The target is a bacterial DUF86 domain-containing protein, possibly a single domain of it. The binder is an antibody Fv, numbered sequentially along each chain. All structures and binding effects here are computational predictions, with no experimental measurement behind them.

Target: MKDDKFFIRSVLENLDKIQKFIEGFSYAEFKKDNKTQYAVFKAFENIGEAVKNISANLRQRYKKVPWKEVAGLRDKLIHGYFGIEDKIIWKAAKKEAVVLKKLFLEIKKEEK

Starting Fv: VH: EVQLVESGGGLVKPGGSLKLSCAASGFTFSKYAMSWVRQTPEKRLEWVAMIGRSGSEIYYPDSVKGRFTISRDNAKNTLYLQMSSLRSEDTAMYYCARGETGNTYDYWGQGTLVTVSA VL: DIQMTQSPASQSASLGESVTITCLASQTVDDDLAWYQQKPGKSPQLLIYAANLLADGVPSRFSGSGSGTKFSFKISSLQAEDFVSYYCQQDFSPPLTFGGGTKLEIK

The site is mostly helical. The heavy chain covers target I22 to K32, including the G24–F25–S26 loop. The light chain meets a lysine-rich helix carrying target K91, K94 and K95. Each round is compared with the parent sequence, the best design up to that point.

Computed for heavy-chain T101R: essentially unaltered binding to the target. In CDR-H3, threonine rests against target I22, W90 and K94. Arginine only grazes the last two, and heavy-chain E100 loses its backbone hydrogen bond to target G24. The position seems tolerant, and the parent sequence stays.

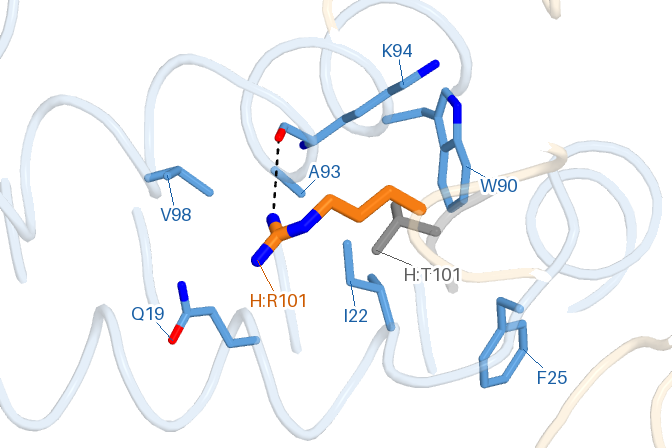
Heavy-chain T101R near target I22, W90 and K94, with the old side chain gray, the new one orange and target residues blue. Here and below, any dashes link polar atoms that lie close in one sampled model; the description keeps to bonds found in a majority of the models.

Relative to the parent sequence, heavy-chain E100I makes the Fv a better predicted binder, and it is kept. Glutamate's backbone hydrogen-bonds to target G24, whereas isoleucine makes no steady contact, so the contacts do not explain the gain. Removing a negative charge near target E23 may help.

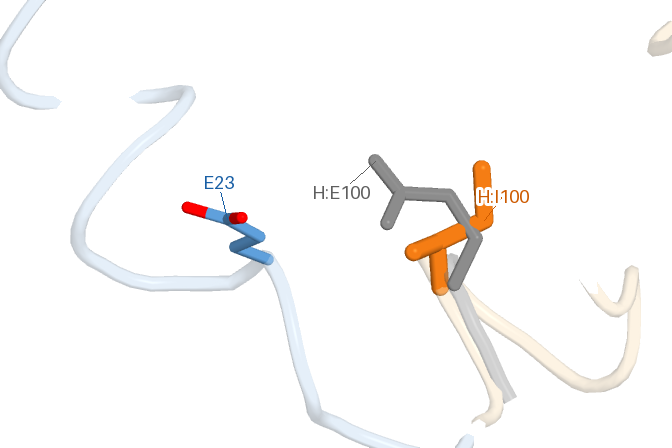
Heavy-chain E100I beside target E23.

When you put heavy-chain G102S into the binder, predicted affinity falls sharply. Glycine makes a backbone hydrogen bond with target F25. Serine loses it and merely brushes F25, W90 and K94, and a salt bridge gained between light-chain D31 and target K91 does not compensate. There may be no room for even a small side chain, so glycine stays.

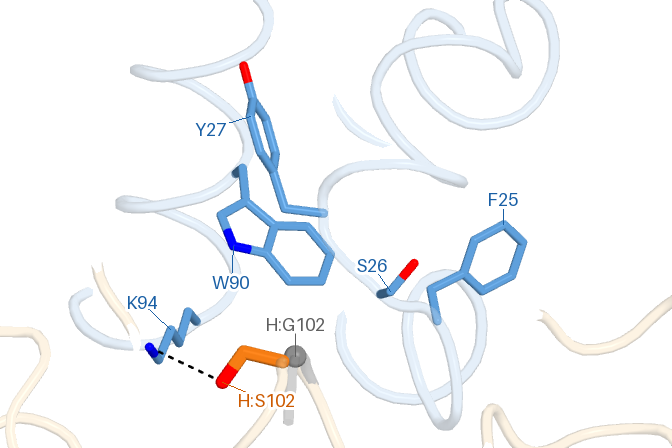
Heavy-chain G102S with target F25, W90 and K94.

Incorporating light-chain P94Y is expected to boost affinity, and it joins the parent sequence. This CDR-L3 proline has no steady contact, and tyrosine just reaches target S26 and A28. Heavy-chain I100 also settles against target E23 and recovers the backbone bond to G24, so the benefit may come partly from better seating of CDR-H3.

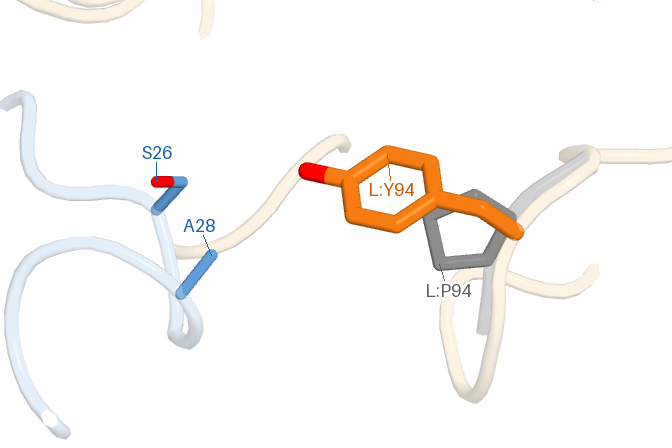
Light-chain P94Y with target S26 and A28.

The light-chain N52D variant is predicted to be about as able to bind as the parent sequence, and is not kept. In CDR-L2, a hydrogen bond to target K95 becomes a salt bridge. That lysine already pairs with light-chain D31, so another acid may add little.

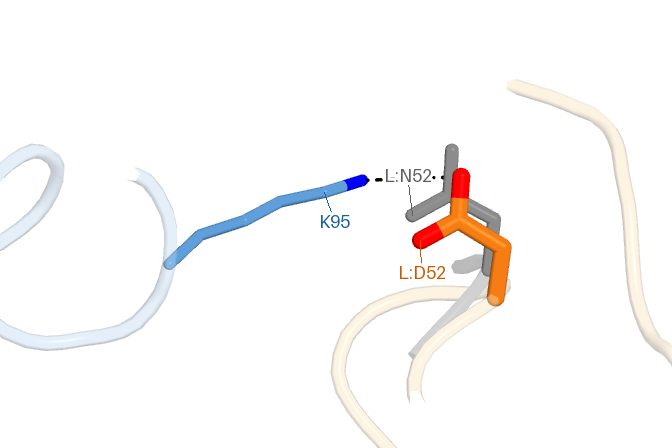
Light-chain N52D beside target K95.

Light-chain D30A is expected to weaken the complex. This CDR-L1 aspartate only skims target K91, and alanine makes no steady contact. However, light-chain D32 also loses its salt bridge to K91, and heavy-chain I100 loses its contacts with target E23 and G24. D30 is retained; its charge probably helps position the Fv against the basic helix.

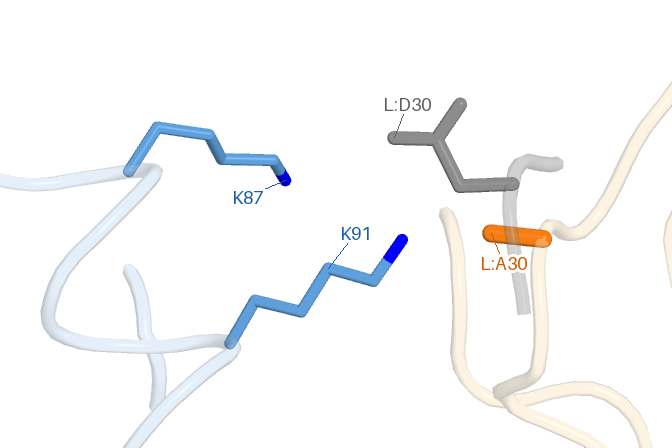
Light-chain D30A near target K87 and K91.

Computed for heavy-chain R53H with light-chain L53D and Y94D: much weaker binding. In the parent sequence, heavy-chain R53 lies against target G24, F25 and E29, light-chain L53 against K95 and V98, and light-chain Y94 at the edge of S26 and A28. The variant cannot be placed reliably on the target and is dropped. Shorter side chains could cost packing at all three places, but their effects cannot be separated.

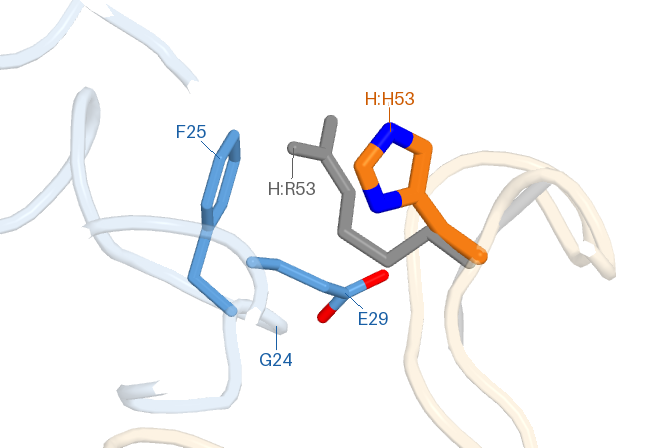
Heavy-chain R53H with target G24, F25 and E29.

Heavy-chain S54D and T101R, together with light-chain N52D, make the Fv a better predicted binder, and all three enter the parent sequence. Heavy-chain T101 had been contacting just target I22. Arginine now lies along Q19, I22 and E23, hydrogen-bonds to the Q19 backbone, and pairs its own backbone with that of E23. Light-chain D52 again turns a hydrogen bond with target K95 into a salt bridge.

Heavy-chain S54 had grazed target E29, and aspartate puts a like charge beside it, which is normally unfavorable. Elsewhere, heavy-chain E57 gains contact with target A28, while heavy-chain I100 loses its bond to G24. No one substitution can take the credit: T101R and N52D were each neutral alone, the former in an earlier background, and S54D is not isolated.

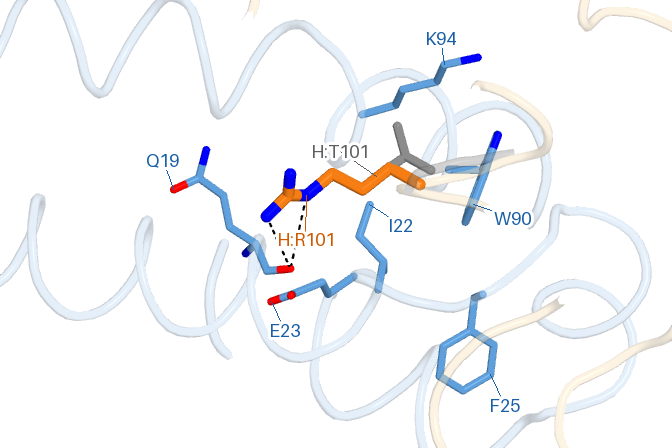
Heavy-chain T101R with target Q19, I22 and E23.

When you put heavy-chain R53M into the binder, modelled affinity drops steeply, so arginine stays. Methionine keeps this CDR-H2 position's packing on target F25 and E29 and the backbone hydrogen bond to E29, but no longer covers G24. Heavy-chain E57 also loses contact with target A28, and heavy-chain R101 its bond to Q19. Arginine's reach and positive charge probably both suit a patch bordered by target E29 and D33.

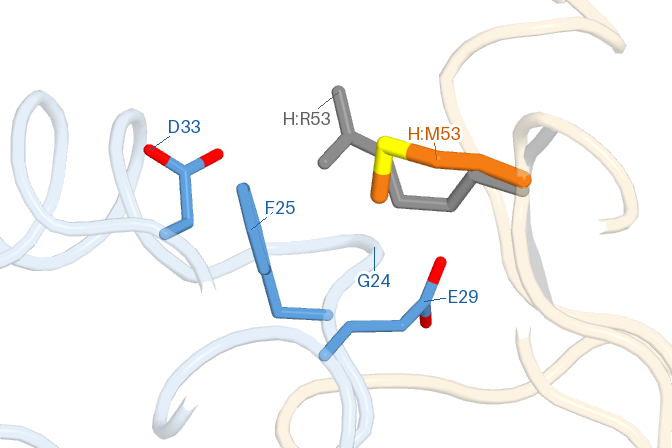
Heavy-chain R53M with target G24, F25, E29 and D33.

Incorporating heavy-chain E57Y is predicted to reduce affinity, and it is not kept. Both side chains sit against target A28, E29 and K32, but only glutamate forms a salt bridge with K32. The charge pair appears to be worth more than an aromatic ring.

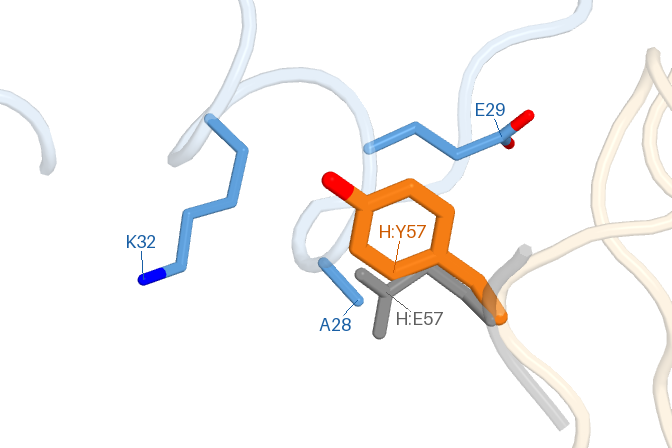
Heavy-chain E57Y with target A28, E29 and K32.

The variant with heavy-chain K31N and Y32K plus light-chain L54S is predicted to be far less able to bind, and is set aside. In CDR-H1, Y32 hydrogen-bonds to target E23 and lies against E23 and G24; lysine hardly reaches either, despite its complementary charge. Heavy-chain position 31 goes from brushing target G24 and F25 to brushing G24 alone, and light-chain position 54 stays marginal at target K102. Losing the tyrosine is the likeliest cause, though it is not tested alone.

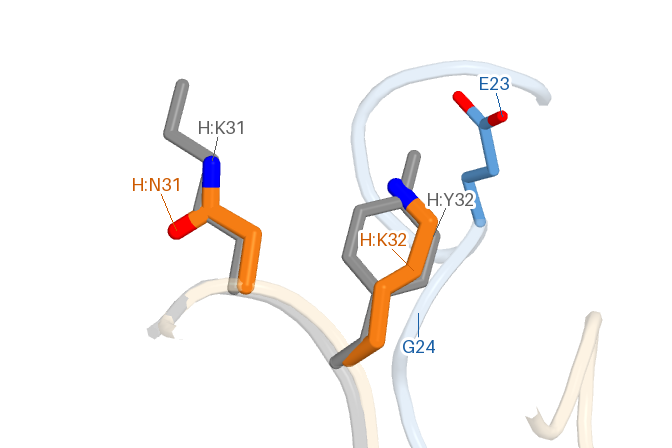
Heavy-chain Y32K and K31N with target E23 and G24.

Heavy-chain M50F and G102L with light-chain L53Y are expected to weaken the complex greatly, and are not kept. They enlarge a methionine that skims target S26 and E29, the glycine bonded to F25, and the leucine resting on K95 and V98. No dependable bound arrangement emerges. Given the G102S result, crowding at heavy-chain 102 could be enough, but the other substitutions may contribute.

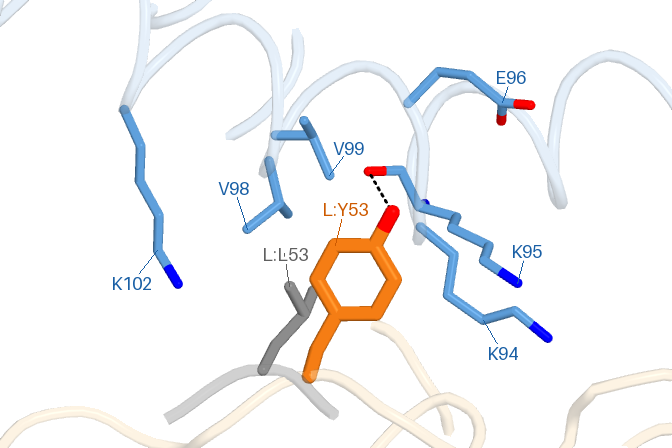
Light-chain L53Y near target K95, V98 and K102.

Computed for heavy-chain R101I: about the same binding, leaving the parent sequence unchanged. Arginine's contacts with target Q19 and E23 give way to packing on I22, W90 and K94, much like the original threonine's. Heavy-chain I100 regains its backbone bond to target G24. The two arrangements seem to be an even trade.

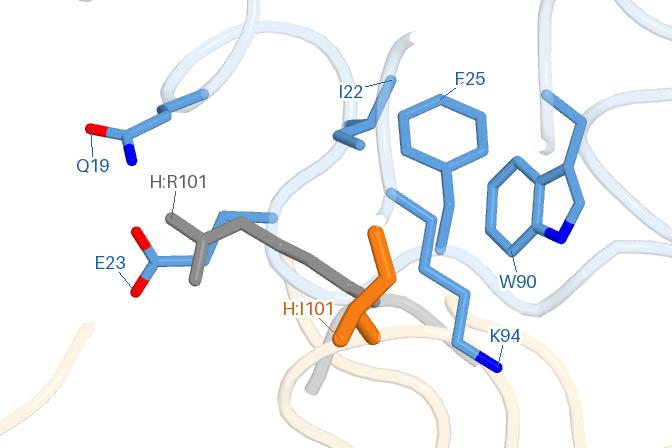
Heavy-chain R101I with target Q19, I22, E23, W90 and K94.

Relative to the parent sequence, heavy-chain R101V gives a roughly equivalent predicted binder, and arginine remains. Valine likewise leaves target Q19 and E23 for I22, W90 and K94. The bond from heavy-chain I100 to target G24 returns, while heavy-chain E57 loses contact with A28. Arginine's hydrogen bonds again look replaceable by compact nonpolar packing.

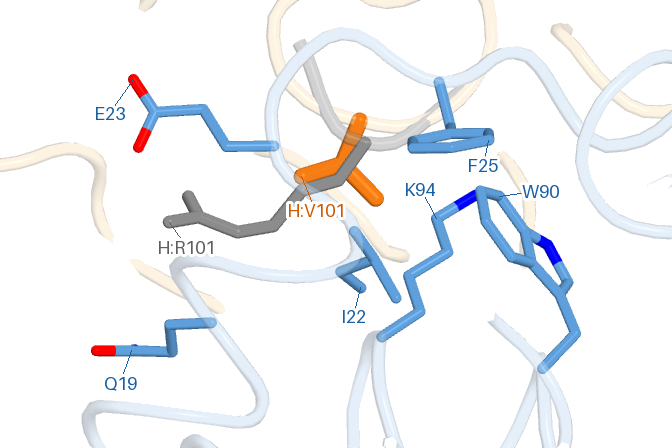
Heavy-chain R101V with target Q19, I22, E23, W90 and K94.

When you put heavy-chain G99R and I100T and light-chain D32S into the binder, predicted affinity falls heavily, and the variant is dropped. Heavy-chain G99 lies just off target E23 and G24, I100 rests on E23, and light-chain D32 forms salt bridges with K91 and K94. The variant has no credible docked position. Added bulk beside the target loop and the missing acid are both plausible causes.

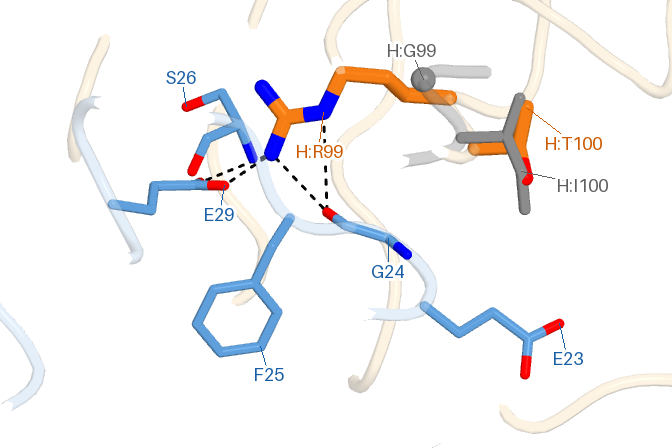
Heavy-chain G99R and I100T near target E23, G24 and F25.

Incorporating heavy-chain G102I is expected to reduce affinity severely, so glycine stays. Where glycine bonds backbone to backbone with target F25, isoleucine leaves the Fv without a reliable binding mode. As with serine, this suggests that the position needs glycine's small size or backbone freedom.

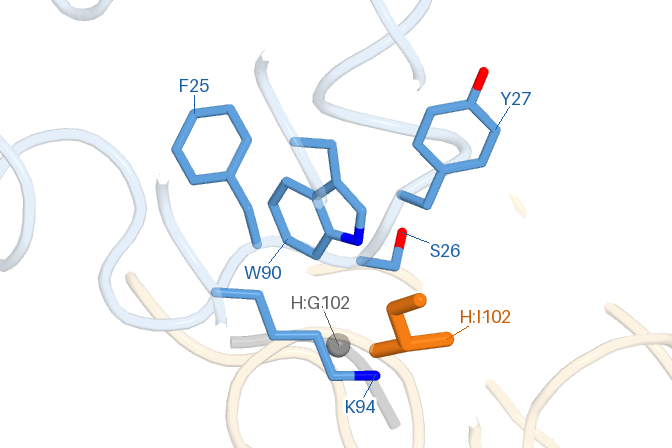
Heavy-chain G102I with target F25, W90 and K94.

The best design overall comes from round 8 and carries heavy-chain S54D, E100I and T101R with light-chain N52D and P94Y. Its interface is confidently modelled, and it is predicted to bind far better than the starting Fv.

Final Fv: VH: EVQLVESGGGLVKPGGSLKLSCAASGFTFSKYAMSWVRQTPEKRLEWVAMIGRDGSEIYYPDSVKGRFTISRDNAKNTLYLQMSSLRSEDTAMYYCARGIRGNTYDYWGQGTLVTVSA VL: DIQMTQSPASQSASLGESVTITCLASQTVDDDLAWYQQKPGKSPQLLIYAADLLADGVPSRFSGSGSGTKFSFKISSLQAEDFVSYYCQQDFSYPLTFGGGTKLEIK

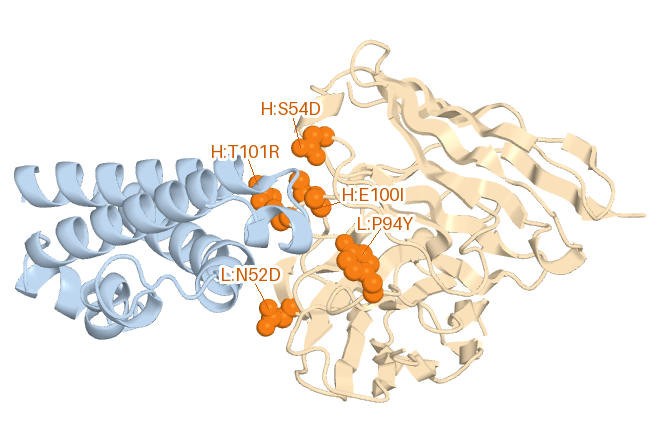
The final complex, with the target pale blue, the binder pale orange and side chains that differ from the start as orange spheres.

The predictions favor a binder that fits closely against the target loop, with backbone hydrogen bonds from heavy-chain A33 to target G24 and from heavy-chain G102 to F25. Around these, they favor heavy-chain arginine at 53 over target G24, F25 and E29, an acid at 57 for target K32 and, less certainly, tyrosine at 32 for target E23. Isoleucine is preferred to glutamate at heavy-chain 100, and tyrosine to proline at light-chain 94. Heavy-chain 101 is permissive, accepting arginine or a small branched side chain.

Against target K91, K94 and K95, the favored design presents light-chain aspartates at 30, 31, 32 and 91, with light-chain L53 resting on target K95 and V98. A further acid at light-chain 52 is optional. The predictions argue against adding a side chain at heavy-chain 102, replacing heavy-chain R53, or removing the charge from heavy-chain E57 or light-chain D30.